# Designing a minibinder against a ferredoxin domain

A loop phenylalanine, flanked by a strand and a helical surface, marks this site on a (2Fe-2S) ferredoxin domain-containing protein from Bacteroidota. The starting binder is a helical miniprotein of 63 residues.

Target sequence: MNIKVCVGSSCHLKGSYDVIEVFKEILKKYDVEDLVDLQASFCLGFCSQGVTVKADDLDEPTVKQIGKDELFIHNVNKDNAEELFAKEIYPLLNLK

Starting binder: SPPVTVDLESVDMMIDTLRGAKSPKAKALAARIEAKRGNMTLEEFITFVEDFEAIIAAEAAAG

Folding the sequences together gives this model.
């Protein structure tokens, strides 16, 4: 699975750094660093309401379950990142 | 190990967009980005994104 933190335009930049750093700690805390490739990405058209995070490279059972091959999460910040990860991303990882 | 990489799909999208623009500035930036593809730091990537956005905004204002 890839987790892509969108960077770009002045409205994203400072928040994007904070989100990247928080995601590093989240992946470590949840013991999923080996399952996730955390990336900086440029995503056109999502500037207006905070940091956009994209999950892609989903396995076929997950794509079938959610009906799409990628997941966008908007309005991410350092304060809500863990809640959004736990609700939207963590359940999609292959847990033992 | 360092946990953050640069999304090469984003890099290739920027290169392709700049090459579709006919401006010499756009072509020069595309060449600079391509030369660093695969060897780009996070800080370099952000600088390229800022330069990309400036060119696109300048072309929109001119058109």
């Amino acid at each position: 699975m890839n987790i892509k933190v969108c960077v770009g335009s002045s409205c994203h930049l400072k928040g994007s750094y904070d989100v990247i750093e928080v995601f590093k700690e989240i992946l470590k805390k949840y013991d999923v660093e080996d399952l996730v490739d955390l990336q900086a990405s440029f995503c056109l058209g999502f500037c207006s309401q905070g940091v956009t995070v994209k999950a892609d490279d989903l396995d076929e059972p997950t794509v079938k379950q959610i009906g799409k091959d990628e997941l966008f999460i908007h309005n991410v910040n350092k304060d809500n990142a863990e809640e959004l990860f736990a609700k939207e991303i963590y359940p999609l990882l292959n847990l033992k | 190990s360092p946990p953050v990489t640069v999304d090469l799909e984003s890099v290739d999208m920027m290169i392709d967009t700049l090459r579709g623009a006919k401006s010499p500035k756009a072509k020069a930036l595309a060449a600079r980005i391509e030369a660093k593809r695969g060897n780009m730091t996070l800080e370099e990537f952000i600088t390229f994104v800022e330069d990309f956005e400036a060119i696109i905004a300048a072309e929109a204002a001119a058109g």

Every structure here is predicted, and every binding outcome is computed from those structures rather than measured. Each step modifies the reference, meaning the best design so far.

## Step 1

What does F52L do in the binder's third helix?

Result: Predicted affinity is about the same, and the starting design remains the reference. Leucine rests against target Phe42 as phenylalanine does, suggesting that this contact needs no aromatic ring.

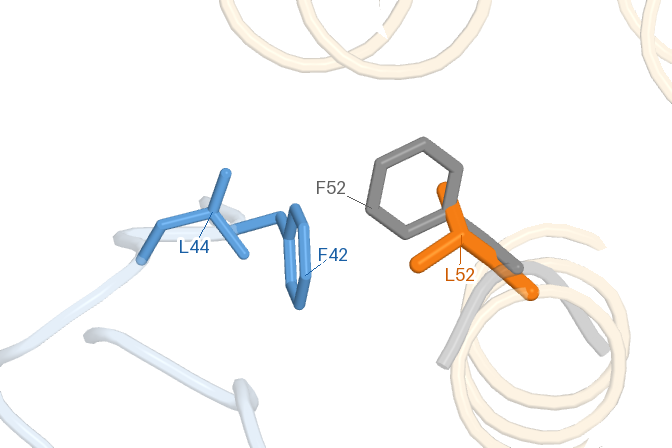
F52L near target Phe42 and Leu44, with the old side chain gray, the new one orange and target residues blue. The close-ups each come from a single predicted structure, whose polar contacts are dashed; a bond that most other predictions lack is treated as absent in the text.

## Step 2

How does T5L/D7S/F45M fare?

Result: It ranks far lower and is dropped. In the reference, binder Thr5 hydrogen-bonds to target Asp37, Asp7 forms a salt bridge with target Lys4, and Phe45 covers target Val7 and Ala40 through Phe42. The variant cannot be placed reliably, and no single substitution can be blamed.

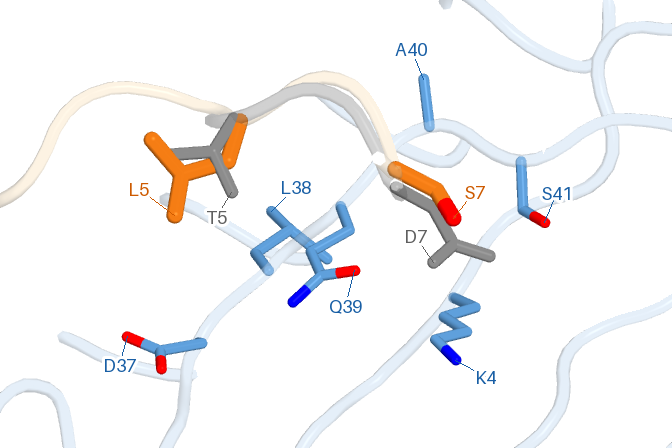
T5L and D7S with target Lys4 and Asp37 through Ser41.

## Step 3

What follows from V4I in the binder's N-terminal loop?

Result: The ranking hardly moves, so valine stays. Isoleucine keeps target Ile20, Leu38 and Gln39 as neighbours and trades Lys24 for Ala40. There seems to be room for the extra carbon.

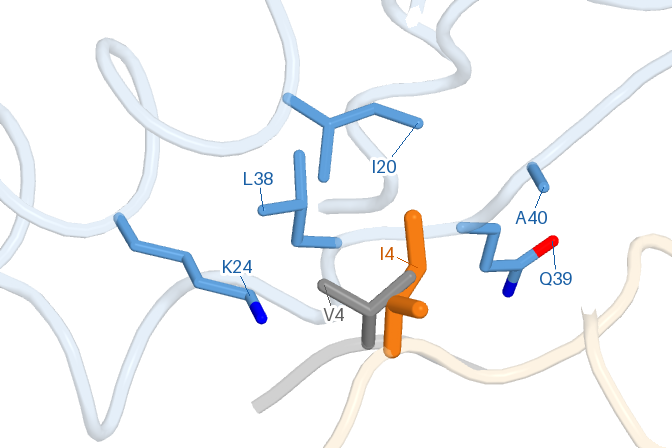
V4I among target Ile20, Lys24 and Leu38 through Ala40.

## Step 4

Does shortening a first-helix acid with E9D matter?

Result: Predicted binding holds level, and the reference stands. Aspartate loses the salt bridge to target Lys4 but also escapes the like charge of target Asp56, so the effects may cancel.

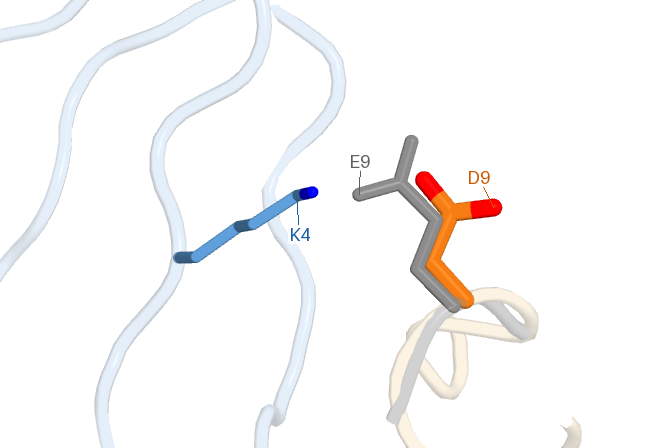
E9D beside target Lys4.

## Step 5

What is the effect of M13F/I46V/E50H, spanning the first and third helices?

Result: Predicted affinity increases, making this the reference. Binder Phe13 keeps methionine's contact with target Phe42 but not Leu44, and binder Met14 loses its packing on Phe42. Val46 still meets target Val7, Leu13 and Tyr17, while His50 only grazes target Ser9. Aromatic pairing with Phe42 might help, but no substitution is tested alone.

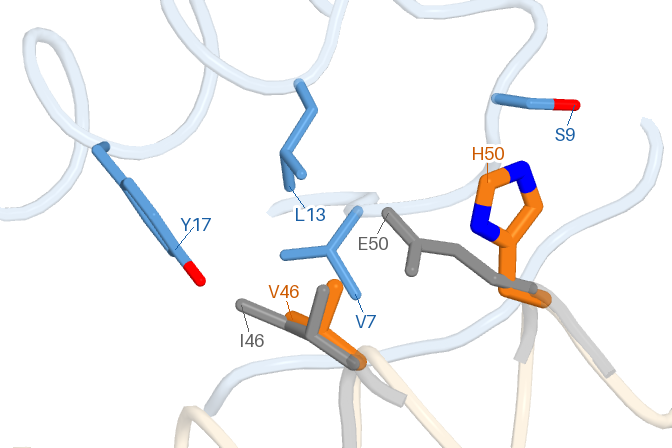
I46V and E50H with target Val7, Ser9, Leu13 and Tyr17.

## Step 6

What happens when N39D puts a charge in a binder loop?

Result: The design ranks about equally and is not adopted. Neither side chain makes lasting contact with the target.

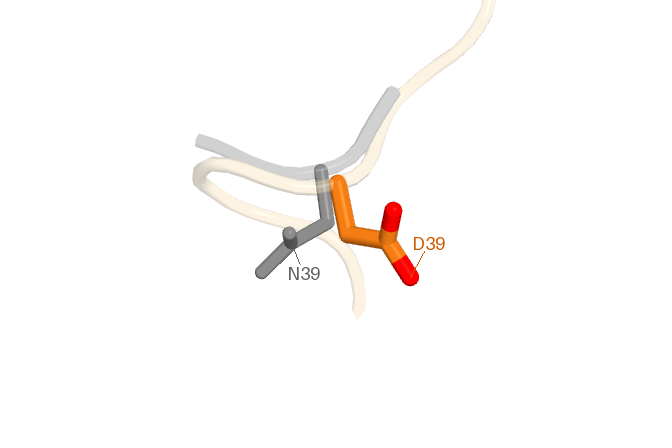
N39D, with no target residue near enough to draw.

## Step 7

How does S10Y/E53N compare with the reference?

Result: The pair is predicted to weaken binding and is discarded. Tyr10 still touches target Phe42 but lacks serine's hydrogen bonds to Ser41 and the Phe42 backbone. The shorter Asn53 loses glutamate's bonds to target Ser9, and binder Phe13 and Phe52 both leave Phe42. Either substitution could be responsible.

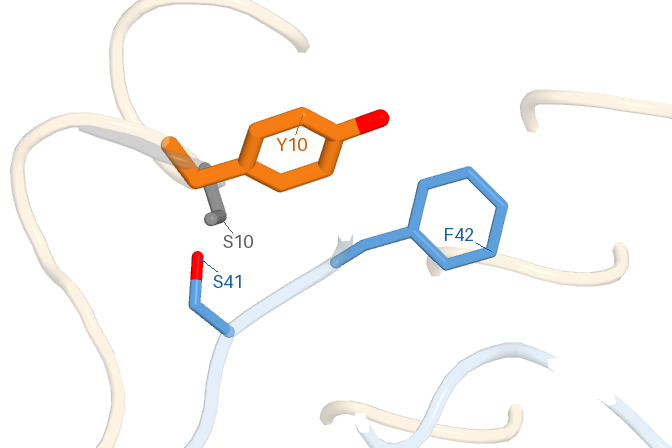
S10Y beside target Ser41 and Phe42.

## Step 8

What if D7F/S10I makes two polar positions hydrophobic?

Result: Predicted affinity decreases sharply, and the reference is retained. The model finds no dependable placement for the variant. Neither new side chain can hydrogen-bond to target Ser41 or pair with target Lys4, a plausible cause.

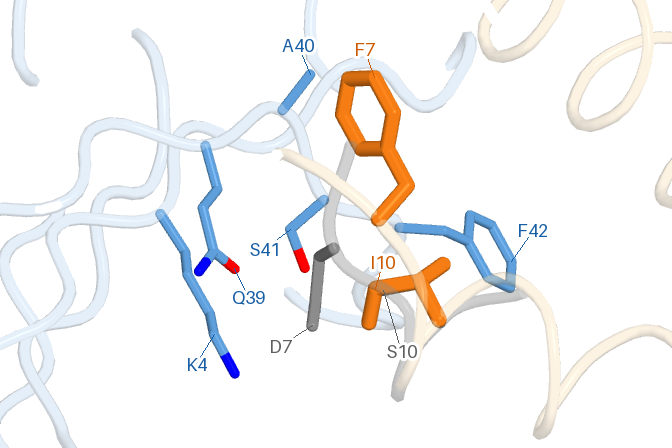
D7F/S10I overlaid on the reference pose, with target Lys4 and Gln39 through Phe42.

## Step 9

What does P3G do near the binder's N-terminus?

Result: It ranks higher and is carried forward. Proline has no steady contact in the reference, whereas glycine brushes target Lys24 and Leu38, and binder Ser1 gains a hydrogen bond to Lys24. A freer backbone may let the tail settle against the target.

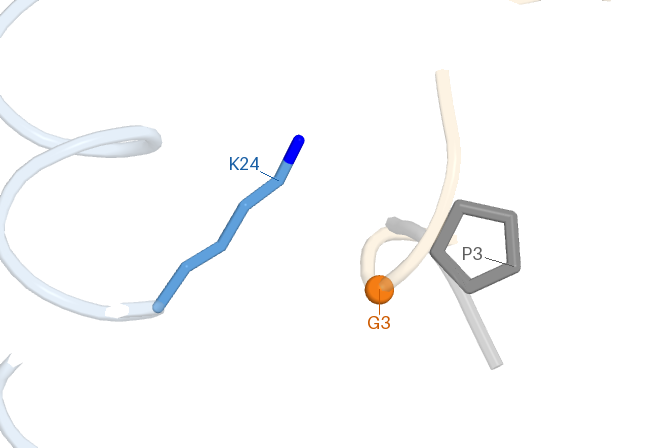
P3G near target Lys24.

## Step 10

How does D7W fare on its own?

Result: It is predicted to weaken binding greatly, so Asp7 stays. Tryptophan preserves backbone pairing with target Ala40 but forfeits the Lys4 salt bridge and Ser41 hydrogen bond. Binder Glu9 loses its bridge to Lys4 too. This patch appears to need a small, charged partner.

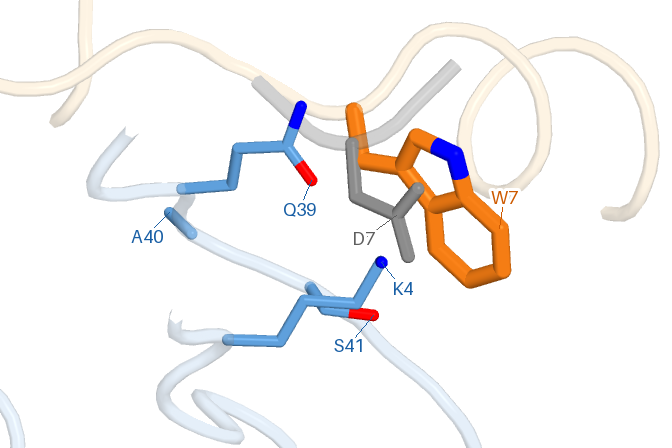
D7W with target Lys4, Gln39, Ala40 and Ser41.

## Step 11

What comes of T5R, alongside the target's strand?

Result: Predicted affinity is essentially unchanged, and threonine remains. A salt bridge replaces the hydrogen bond to target Asp37, while backbone bonds to target Leu38 and Ala40 persist. The backbone may matter more here than the side chain.

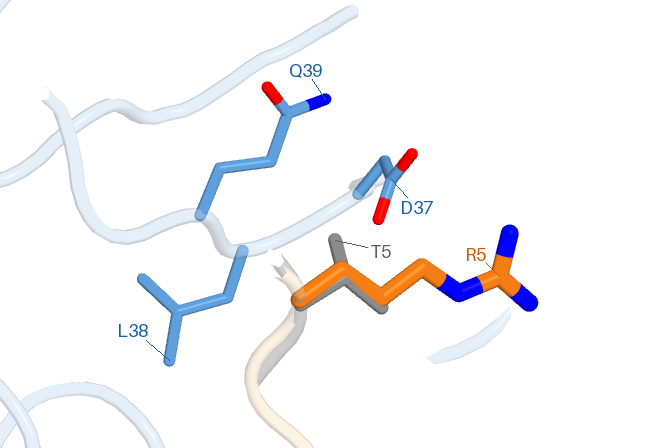
T5R beside target Asp37, Leu38 and Gln39.

## Step 12

How do the aromatic substitutions P2Y/V4W/M14W perform?

Result: The variant ranks much lower and is set aside. Tyr2 keeps the backbone bond to target Lys24, and Trp14 gains packing on target Phe42. Trp4, however, loses target Lys24 and Gln39, and binder Val46 leaves target Val7. Tryptophan may be too bulky at position 4, though its effect is not isolated.

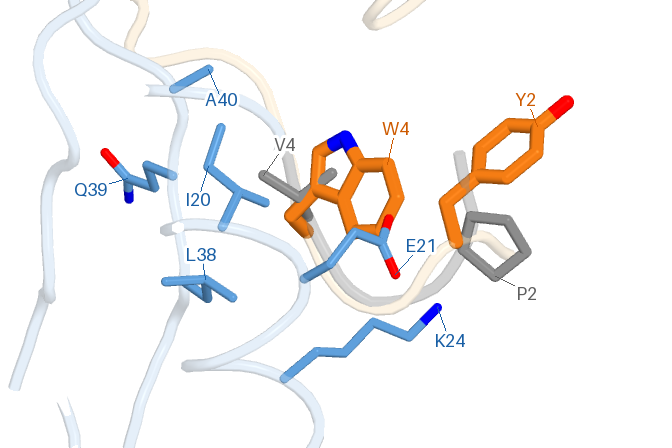
V4W and P2Y with target Ile20, Glu21, Lys24 and Leu38 through Ala40.

## Step 13

What does L42G do in the binder's third helix?

Result: Predicted affinity decreases, so leucine is kept. Its packing against target Tyr17 disappears, and binder Phe45 loses target Phe42. Glycine may also destabilize the helix.

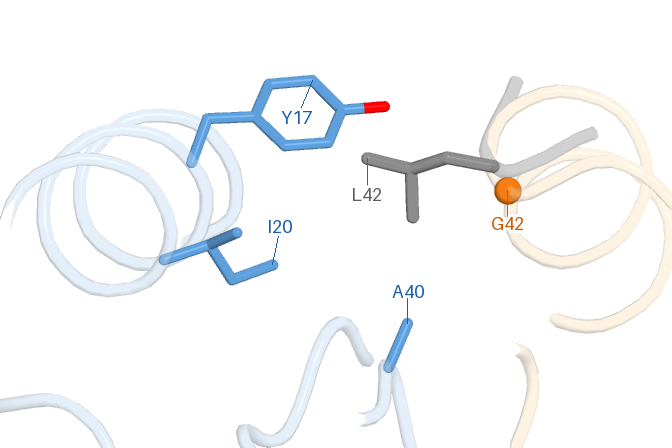
L42G near target Tyr17, Ile20 and Ala40.

## Step 14

Where does F13Y/F45W/E53L rank?

Result: It ranks lower, leaving the reference in place. Tyr13 preserves the existing contacts, and Trp45 gains a bond to the target's Val7 backbone while losing Ala40. Leu53 cannot make glutamate's hydrogen bonds to target Ser9, a possible cost that cannot be separated from the other changes.

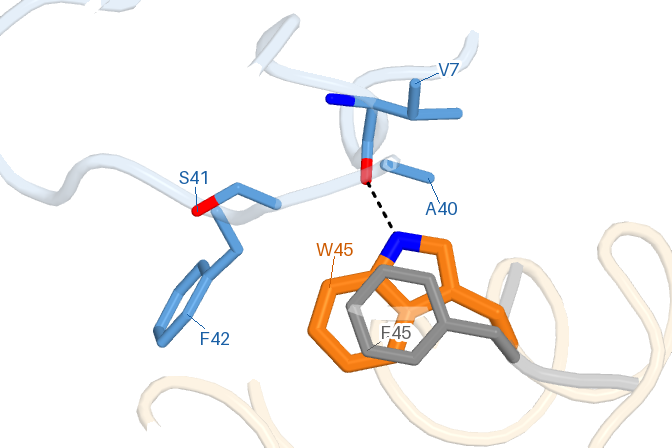
F45W with target Val7, Ala40, Ser41 and Phe42.

## Step 15

What about two tyrosines, F45Y/E53Y?

Result: Predicted binding is comparable, and neither is adopted. Tyr45 hydrogen-bonds to the target's Phe42 backbone, while binder Ser10 loses its bonds to that backbone and Ser41. Tyr53 leaves target Ser9 and Phe42 to lie against Gly8. New contacts may offset the losses, so the Ser9 bonds seem replaceable.

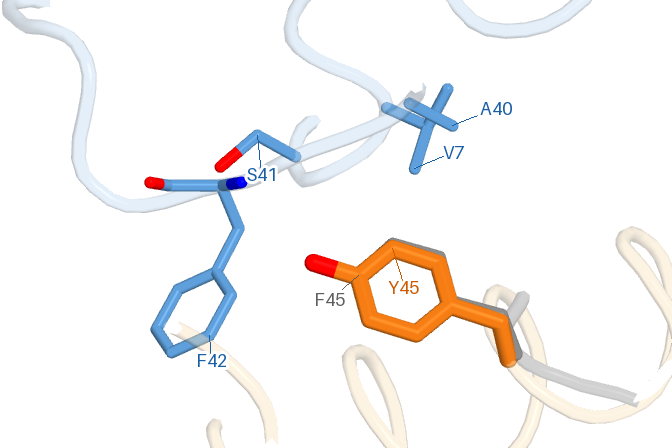
F45Y with target Val7, Ala40, Ser41 and Phe42.

## Step 16

How does the design respond to V4G?

Result: The substitution is predicted to weaken binding and is rejected. Valine's packing on target Ile20, Lys24, Leu38 and Gln39 shrinks to a glancing touch of Lys24, and binder Ser1 and Pro2 lose their bonds to that lysine. Valine probably anchors the tail.

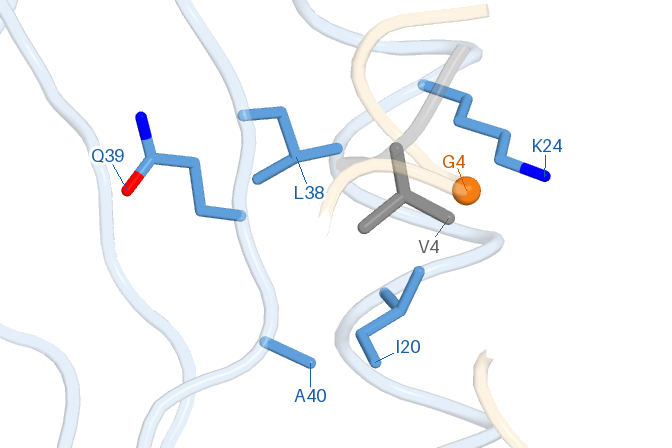
V4G among target Ile20, Lys24 and Leu38 through Ala40.

## Step 17

What does G3L/F52L change?

Result: The ranking is similar, so the reference holds. Leu3 skims target Leu38, and Leu52 keeps target Phe42. The tail's hydrogen bonds to target Lys24 vanish while binder His50 gains packing on target Ser9 and His12, suggesting that those bonds are not essential.

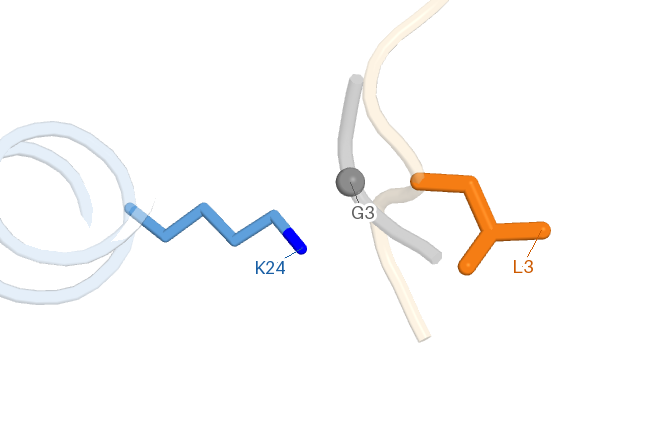
G3L near target Lys24.

## Step 18

What is the outcome of L8Q/K25E, in the first and second helices?

Result: Predicted affinity increases, and this becomes the reference. Neither position contacts the target steadily, before or after. Elsewhere, binder His50 gains a bond to the target's Val7 backbone and packing on Ser9, while Ser1 loses target Lys24 and Phe45 loses target Phe42. The contacts offer no direct explanation.

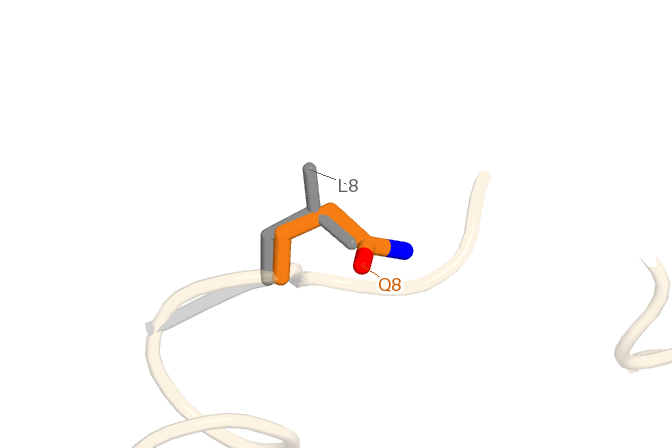
L8Q, with no target residue close enough to show.

## Step 19

What follows when T5S/E53D trims two side chains?

Result: The design ranks lower and is not kept. Ser5 retains threonine's hydrogen bonds, but Asp53 loses those to target Ser9, and binder His50 loses its bond to target Val7. The shorter acid is the likelier cause, although it is not tested alone.

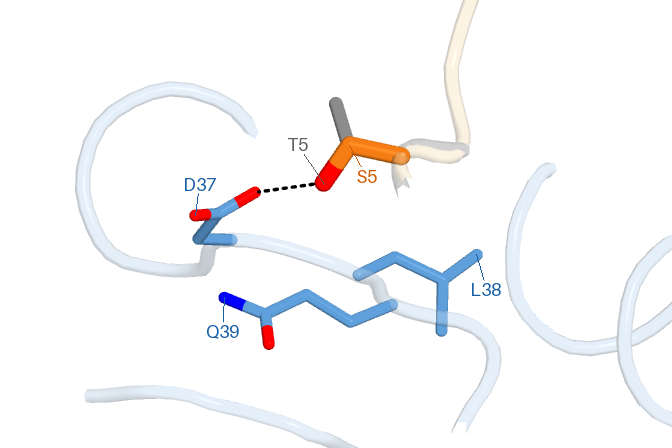
T5S beside target Asp37, Leu38 and Gln39.

## What this target wants

The best design comes from step 18. It carries P3G/L8Q/M13F/K25E/I46V/E50H, ranks far higher than the start and has a confidently predicted interface.

Final binder: SPGVTVDQESVDFMIDTLRGAKSPEAKALAARIEAKRGNMTLEEFVTFVHDFEAIIAAEAAAG

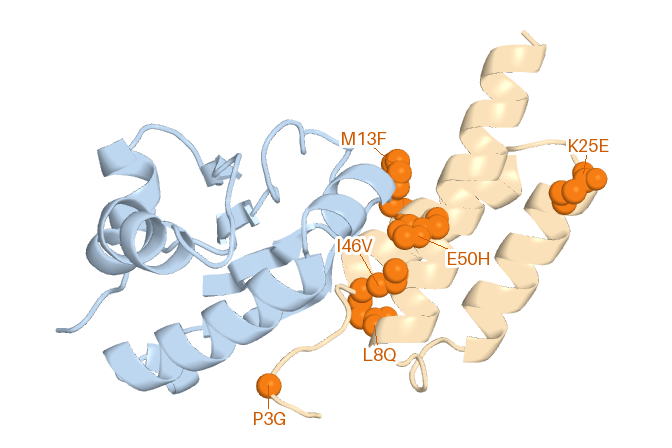
The final complex, with the target pale blue, the binder pale orange and side chains that differ from the start as orange spheres.

The predictions favor a binder loop whose backbone, at positions 5 and 7, pairs with target Leu38 and Ala40. Position 4 suits valine or isoleucine against target Ile20 and Leu38, and position 5 accepts threonine or arginine. Binder Asp7 bonds to target Lys4 and Ser41, and every variant replacing it ranks far lower.

Around target Phe42, the favored design offers a small hydrogen-bonding Ser10 and hydrophobic residues at 13, 49 and 52. Binder Leu42, Phe45 and Val46 cover the surface around target Val7 and Tyr17, while His50 and the long Glu53 reach the target's Val7 to Ser9 segment.

The predictions disfavor glycine at binder positions 4 and 42, and tryptophan at 7. With less certainty, because the evidence comes from combined substitutions, they also argue against very large side chains at 4, bulky ones at 10 and shorter ones at 53.